The target is a helix-turn-helix DNA-binding domain protein: MSDNQATDGPRFPHVHVELVGQDGNAMSIIGRVAAALRGGGADTREVNQFVNEAMSGDYDNVIATACRWVEVS

The starting antibody Fv, numbered sequentially along each chain, is: VH: QVQLQESGPGLVAPSQSLSITCTVSGFSLSQYGVNWVRQPPGKGLEWLGMILPKGQAYYNSALKSRLSISKDNSKSQVFLKMNSLHTDDTARYYCARFDALHLDYWGQGTTVTVSS VL: DIVLTQSPASLSASVGETVTITCRASGNIDFFVAWYQQKQGKSPQLLVYYADILADGVPSRFSGSGSGTQYSLKINSLQPDDFGSYYCQHLIQGQTFGGGTKLEIK

In silico complex, binder last:
């Protein structure tokens, strides 16, 4: 079950992840965002949702998914 | 029922190439990744690499120059190729389903012996 | 690459005892640890992921814990079917396994 937000912000706007200067490895990006989500109060179901959504596409999908879930810098 | 089954050559000579096929059922390769793991006789598990749903592959850095992982979603098959075999490559080879950063279902494994 | 060091390498215990196996990482792995059980002659099976989440169907006498670089798998009330080898794996940088812990009946 998933909830849709009717805002133009990420699902966890108080969770911030720096991706600049971190390169190319989709798994590393997924892990960093997943760790930030868990530390920012996301439950296991939400973390699994993020991981599976990010893994469902290519590298561009990983970045797009990260931006949908957290504040990326 | 999620299942994975490895099929390989059994015995291979040194310097030759190894090809193993992982056939999956009960899930789609467009939704889940697959990892390859091997275990030499009497030793621990060694991660070889993985392929993600959209076809991106990642490899153990120590073995990357000899490994290739590919798949055919329509056949529900994942392929491992390893070149330039040495007797140290003798092991049981497993494929396992990758779900949310963990390996939740494993095949039975197939033994490959590299010997003259 | 992150290196995982398991201890002990082997352990003897009796049915009914409680044991703890540890996995130490060479750098911070942020709870991205999975634990696998491998019974003799069988494929590995997932027990725990994200350091402390039990996989479906795993008895609650298994539990994981830890943070940063130190993680543990605890098995309460050992059953005969629990003897075998246990492996930790970190899930991100280099997808590596620990060296394993063989748990033997005393």

All structures and binding outcomes here are predictions, with no experimental measurements behind them.

## Mutant 1

VL Y49L, D52R and I53P alter the aspartate paired with target Arg38 and two residues beside target Thr44. The mutant is predicted to bind worse than the start, which remains the incumbent. The salt bridge disappears, along with VL Tyr50's backbone hydrogen bond to Arg38, and the two arginines probably repel.

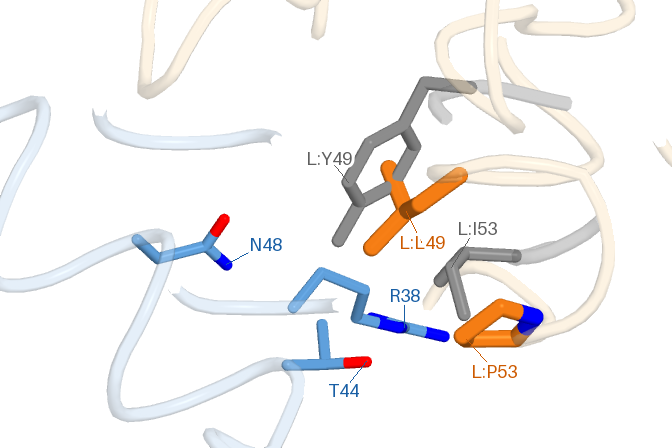
VL I53P and Y49L near target Arg38, Thr44 and Asn48, with old side chains gray, new ones orange and target residues blue. In every panel, a dashed line is a polar contact in that particular model; the text goes by what most predictions agree on, which may be fewer bonds.

## Mutant 2

VH K54A joins VL D30L, Q93G and Q95S. The lysine rests against target Ser56 and Gly57 and the aspartate against Ala35; the glutamines touch little.

The predicted effect is positive, and all four carry forward. VL Leu30 now also reaches target Arg32, and the VL Gly93 backbone hydrogen-bonds to target Asn25. Either could explain the gain.

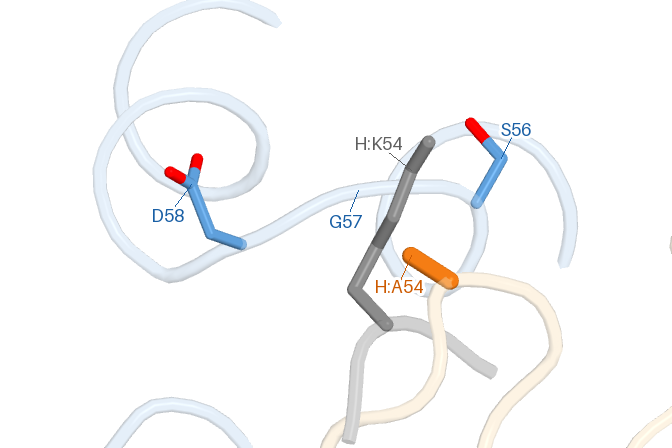
VH K54A beside target Ser56, Gly57 and Asp58.

## Mutant 3

VH L101M changes a contact with target Val51, and VL D52Y replaces the partner of target Arg38. Together they are predicted to weaken binding greatly. VH Met101 adds target Met27, but VL Tyr52 only grazes Arg38, so the lost charge pair likely outweighs the extra packing.

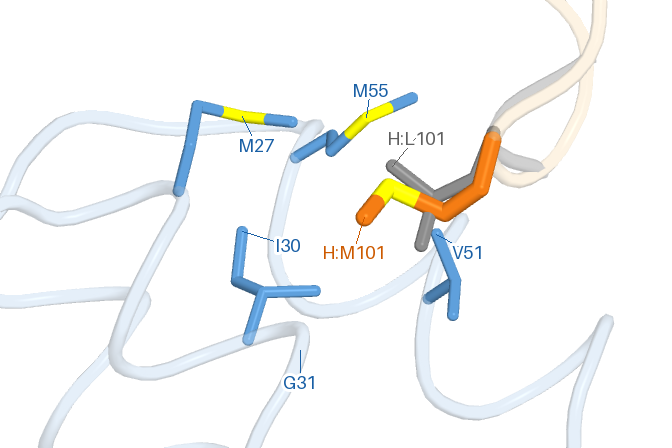
VH L101M among target Met27, Val51 and Met55.

## Mutant 4

VH A54I and L101R replace residues touching target Gly57 and Val51, respectively. This mutant is predicted to bind worse than the incumbent. Ile54 adds target Asp58 and Arg101 hydrogen-bonds to the target Met27 backbone, while VL Gly93 loses its hydrogen bond. Placing a charge among nonpolar side chains may cost more than the new contacts repay.

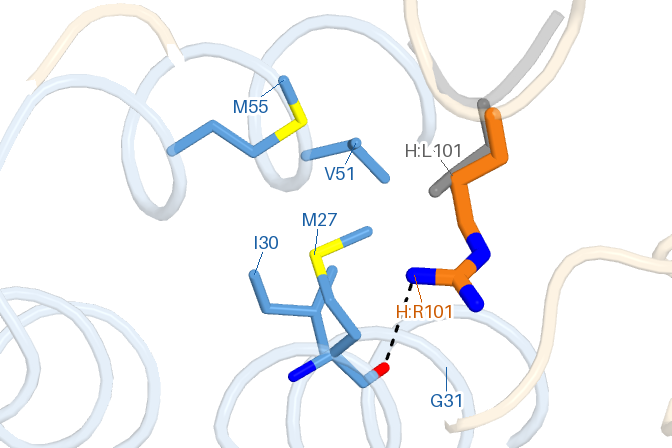
VH L101R among target Met27, Ile30 and Val51.

## Mutant 5

VH F98Y alters a ring on target Met27 and Met55, while VL Y50K replaces a residue contacting target Arg38, Thr44, Val47 and Asn48. The predicted effect is strongly negative. No reliable bound structure emerges, so there are no new contacts to interpret, though losing the well-connected tyrosine is a plausible cause.

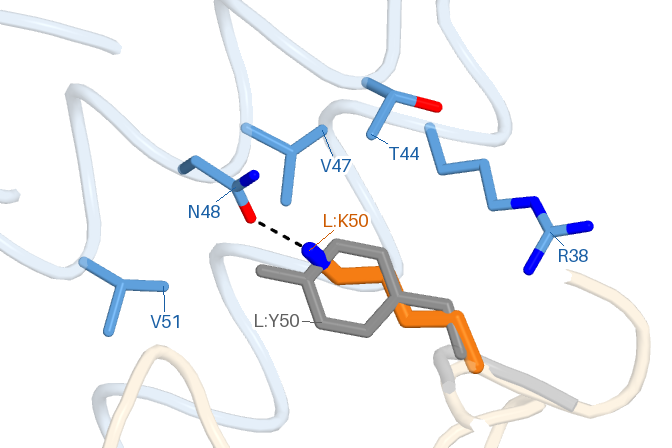
VL Y50K with target Arg38, Thr44, Val47 and Asn48.

## Mutant 6

The mutations are VH Q56E, VH A100G and VL Y49G. Only the alanine is closely engaged, against target Asn48 and Val51, with a backbone hydrogen bond to Asn52.

The mutant is predicted to bind far worse. VH Gly100 loses that packing and bond, and VL Gly49 makes no lasting contact. Despite some gains elsewhere, two flexible glycines may loosen the site.

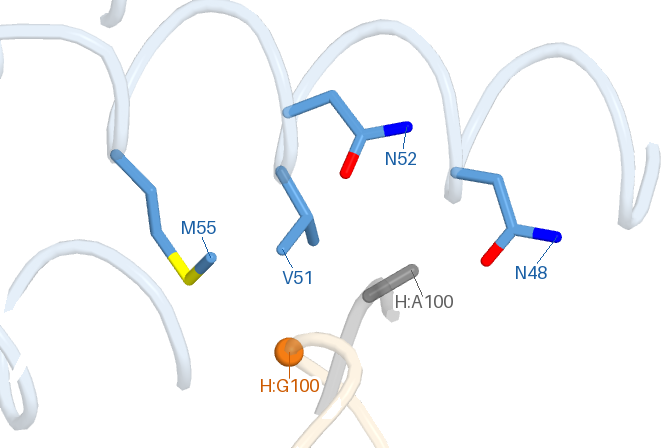
VH A100G facing target Asn48, Val51 and Asn52.

## Mutant 7

VH L101F, VL I53V and VL I92Y change residues that meet target Val51, Thr44 (lightly) and Gly31, respectively. The set is predicted to strengthen binding and becomes the incumbent.

VH Phe101 spans target Met27, Ile30, Gly31, Val51 and Met55, while VL Tyr92 covers target Ser28, Gly31 and Arg32. Both rings probably fill space that smaller side chains leave open, although their contributions cannot be separated.

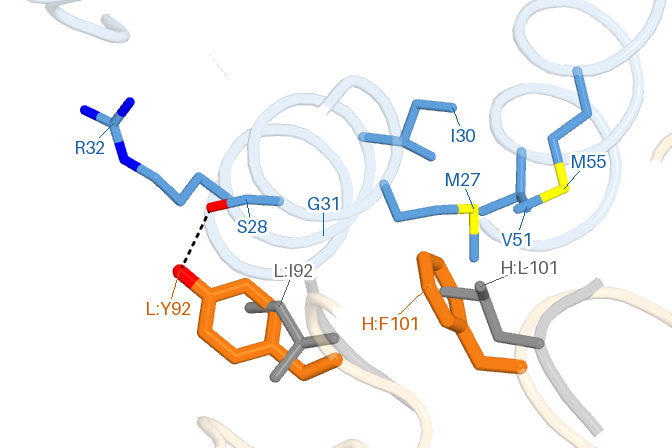
VH L101F and VL I92Y with target Met27, Gly31, Arg32 and Val51.

## Mutant 8

VL F32S removes a ring from target Gly31 and Ala34, and VL D52W removes the charge facing Arg38. Predicted binding weakens sharply. Ser32 loses touch with the target, and Trp52 lies against Arg38 without a salt bridge, suggesting that bulk cannot replace charge pairing.

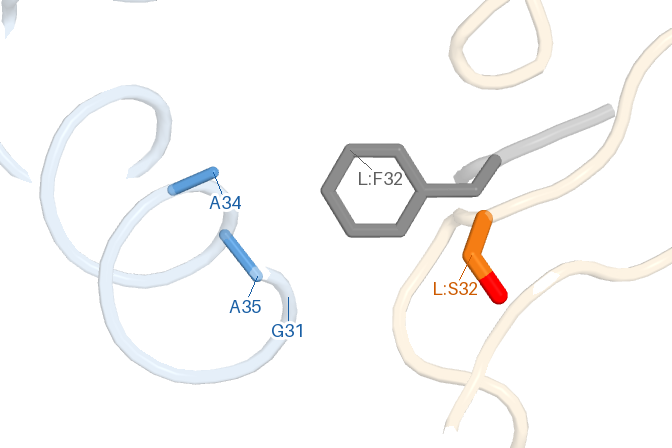
VL F32S near target Gly31, Ala34 and Ala35.

## Mutant 9

VL Y49R and D52E change the partners of target Thr44 and Arg38. The predicted effect is large and negative. Glu52 keeps the salt bridge, but Arg49 merely brushes the target and VL Phe31 leaves target Ala35. Lost tyrosine packing or the longer acid's geometry may be responsible.

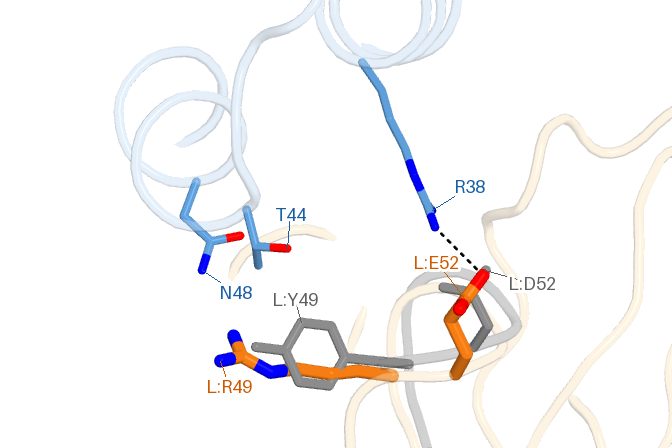
VL Y49R and D52E beside target Arg38, Thr44 and Asn48.

## Mutant 10

VL F32R replaces the ring on target Gly31 and Ala34, and VL G93N a glycine now just skimming target Met27 and Ser28. The pair is predicted to weaken binding. Asn93 gains packing against target Asn25 and Met27, but Arg32 in VL keeps only Gly31, which VL Tyr92 loses. A long, charged side chain may fit this helix face poorly.

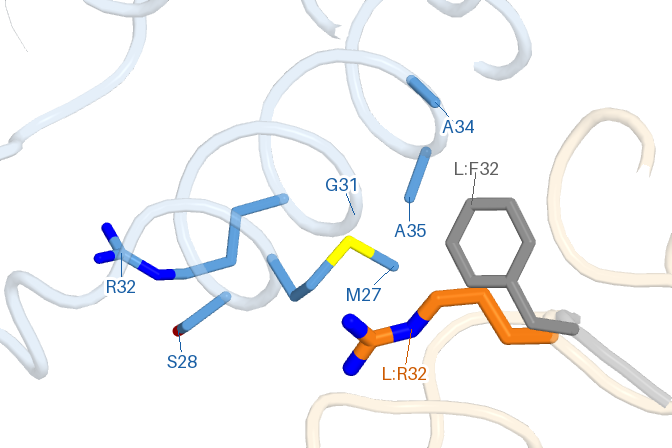
VL F32R near target Gly31, Arg32 and Ala34.

## Mutant 11

VH Y58F and F98H alter two rings on target Met27, and VL L30I alters a contact with target Arg32 and Ala35. The mutant is predicted to bind much worse. VH Phe58 adds target Asn25, but VH His98 makes only faint contact, and VL Ile30 and Tyr92 lose target Arg32 and Ser28, respectively. These losses may add up.

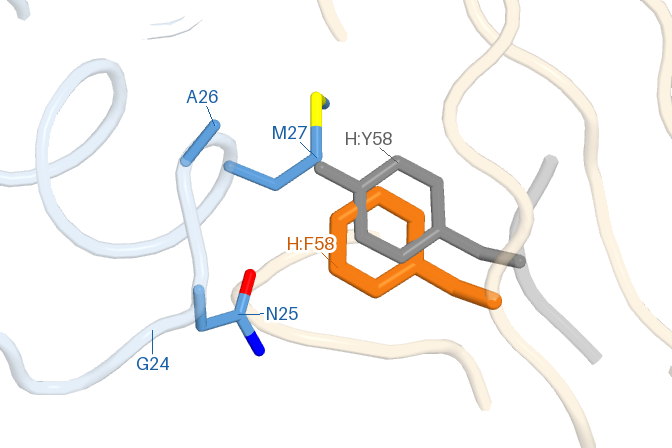
VH Y58F beside target Asn25 and Met27.

## Mutant 12

VL Y49L, Y50D and Y92E replace two tyrosines around target Thr44 and one over target Gly31. A strongly negative effect is predicted. Asp50 retains only the backbone hydrogen bond to target Arg38, Leu49 hardly reaches Thr44, and Glu92 disengages. Acids seem poor substitutes for these broad aromatic surfaces.

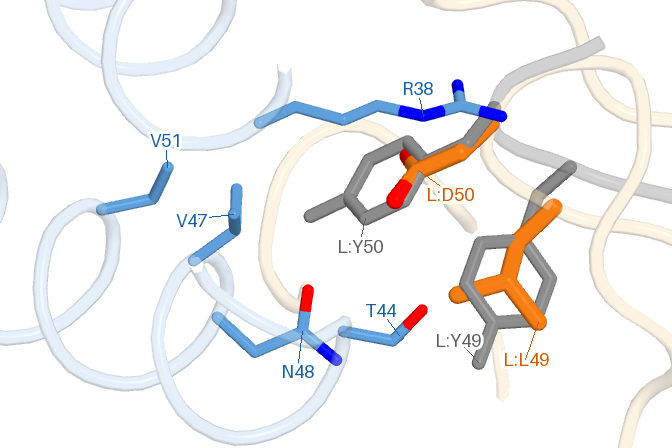
VL Y50D and Y49L with target Arg38, Thr44 and Asn48.

## Mutant 13

VH D99E lengthens a residue hydrogen-bonded to target Asn52, and VL F31A trims a ring lying on target Ala35 and Arg38. The result is predicted to bind worse. Both the bond and the packing fade; glutamate may be too long to align with Asn52.

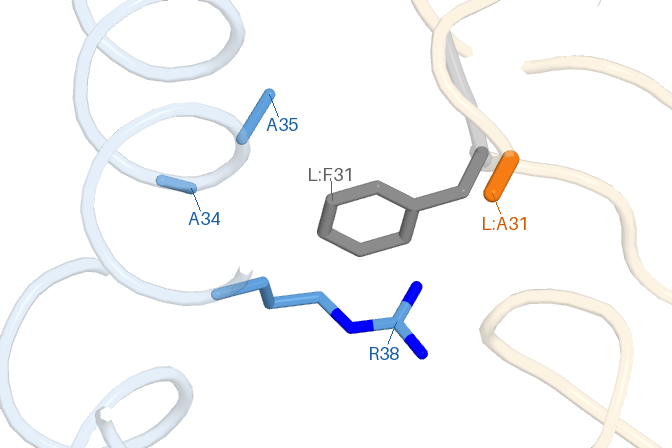
VL F31A near target Ala34, Ala35 and Arg38.

## Mutant 14

VH D99L and VL F31W change the same two contacts, while VL Y92L replaces the ring across target Ser28, Gly31 and Arg32. The predicted effect is negative. VL Trp31 preserves its packing, but VH Leu99 cannot make the hydrogen bond and VL Leu92 keeps only Gly31, making those two the likelier causes.

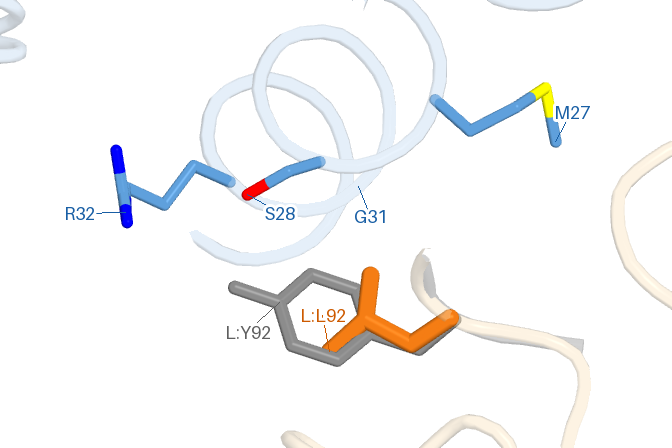
VL Y92L over target Ser28, Gly31 and Arg32.

## Mutant 15

VH F98Q replaces the ring on target Met27 and Met55, and VL F32L the ring on target Gly31 and Ala34. This mutant is predicted to bind better and takes over as incumbent. Both new residues touch less, although VH Ala100 regains its backbone hydrogen bond to target Asn52. The contacts alone do not explain the improvement.

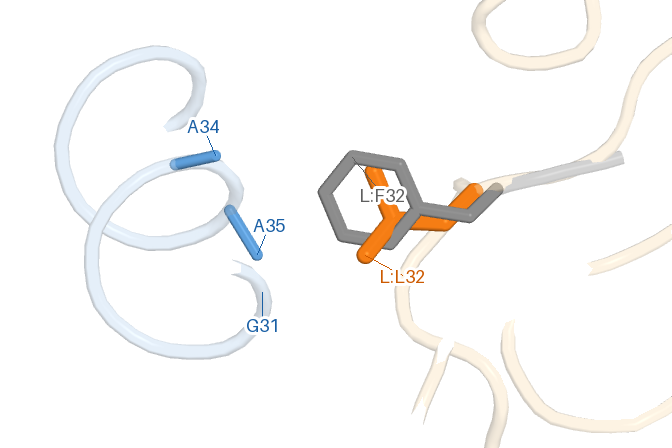
VL F32L beside target Gly31, Ala34 and Ala35.

## Mutant 16

VH Q56I changes a residue grazing target Gly57 and Asp58, and VL F31G removes a ring from target Arg38. Predicted binding is essentially unchanged, so the incumbent stays. VH Ile56 settles against Asp58 while VL Gly31 loses contact, perhaps an even trade.

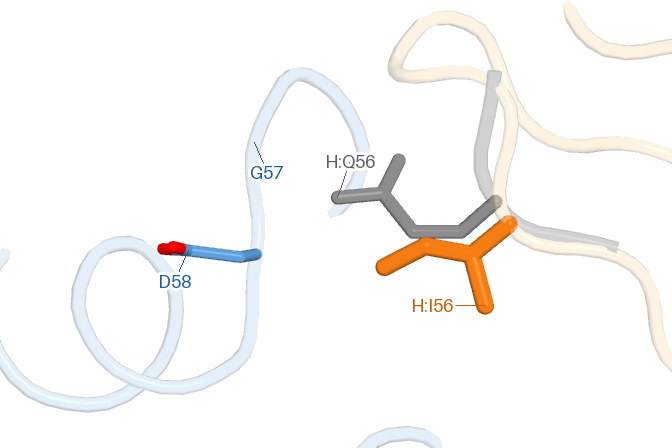
VH Q56I near target Gly57 and Asp58.

## Mutant 17

VH Q31S, VH G33V and VL I29V change residues with no stable target contact. They are predicted to strengthen binding, and all are kept. VH Val33 only brushes target Met55, but VH Leu52 and Pro53 recover packing against target Met27 and Met55, suggesting an indirect effect on loop position.

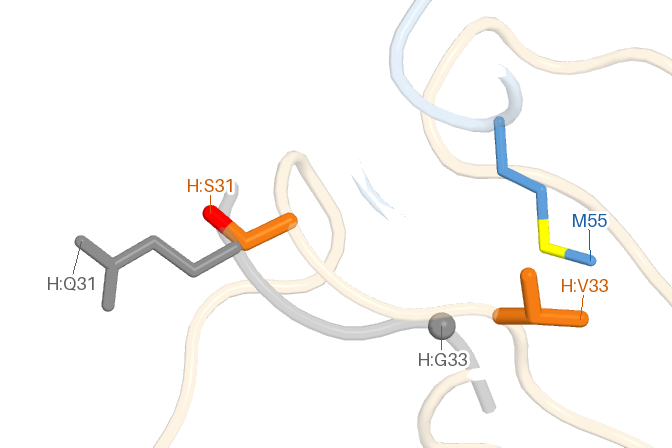
VH G33V and Q31S with target Met55.

## What the predictions favor

The best design combines mutants 2, 7, 15 and 17 and is predicted to bind far better than the start: VH: QVQLQESGPGLVAPSQSLSITCTVSGFSLSSYVVNWVRQPPGKGLEWLGMILPAGQAYYNSALKSRLSISKDNSKSQVFLKMNSLHTDDTARYYCARQDAFHLDYWGQGTTVTVSS VL: DIVLTQSPASLSASVGETVTITCRASGNVLFLVAWYQQKQGKSPQLLVYYADVLADGVPSRFSGSGSGTQYSLKINSLQPDDFGSYYCQHLYGGSTFGGGTKLEIK

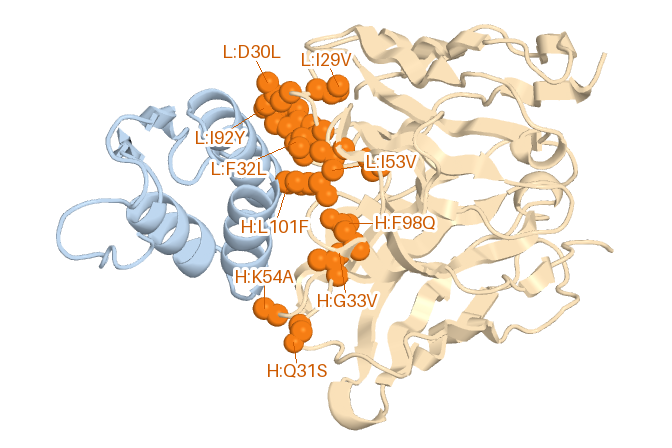
The final complex, with the target pale blue, the binder pale orange and side chains that differ from the start as orange spheres.

The predictions favor broad rings against the target's helices: VH Phe101 on the nonpolar patch of target Ile30, Val51 and Met55, VL Tyr92 over target Gly31, and VL Tyr49 and Tyr50 around target Thr44. Smaller nonpolar residues complete the surface, with leucines at VL 30 and 32 and alanine at VH 100. Two short acids supply polar anchors, VL Asp52 for target Arg38 and VH Asp99 for target Asn52. Every mutant replacing either is predicted to bind worse, even with glutamate.

The predictions disfavor arginine at VH 101, polar residues at VL 32, glycine at VH 100 and loss of those three VL tyrosines. Not every ring is needed, since VH 98 accepts glutamine and VL 32 leucine. Because mutations always come in groups here, each single-position preference remains an inference.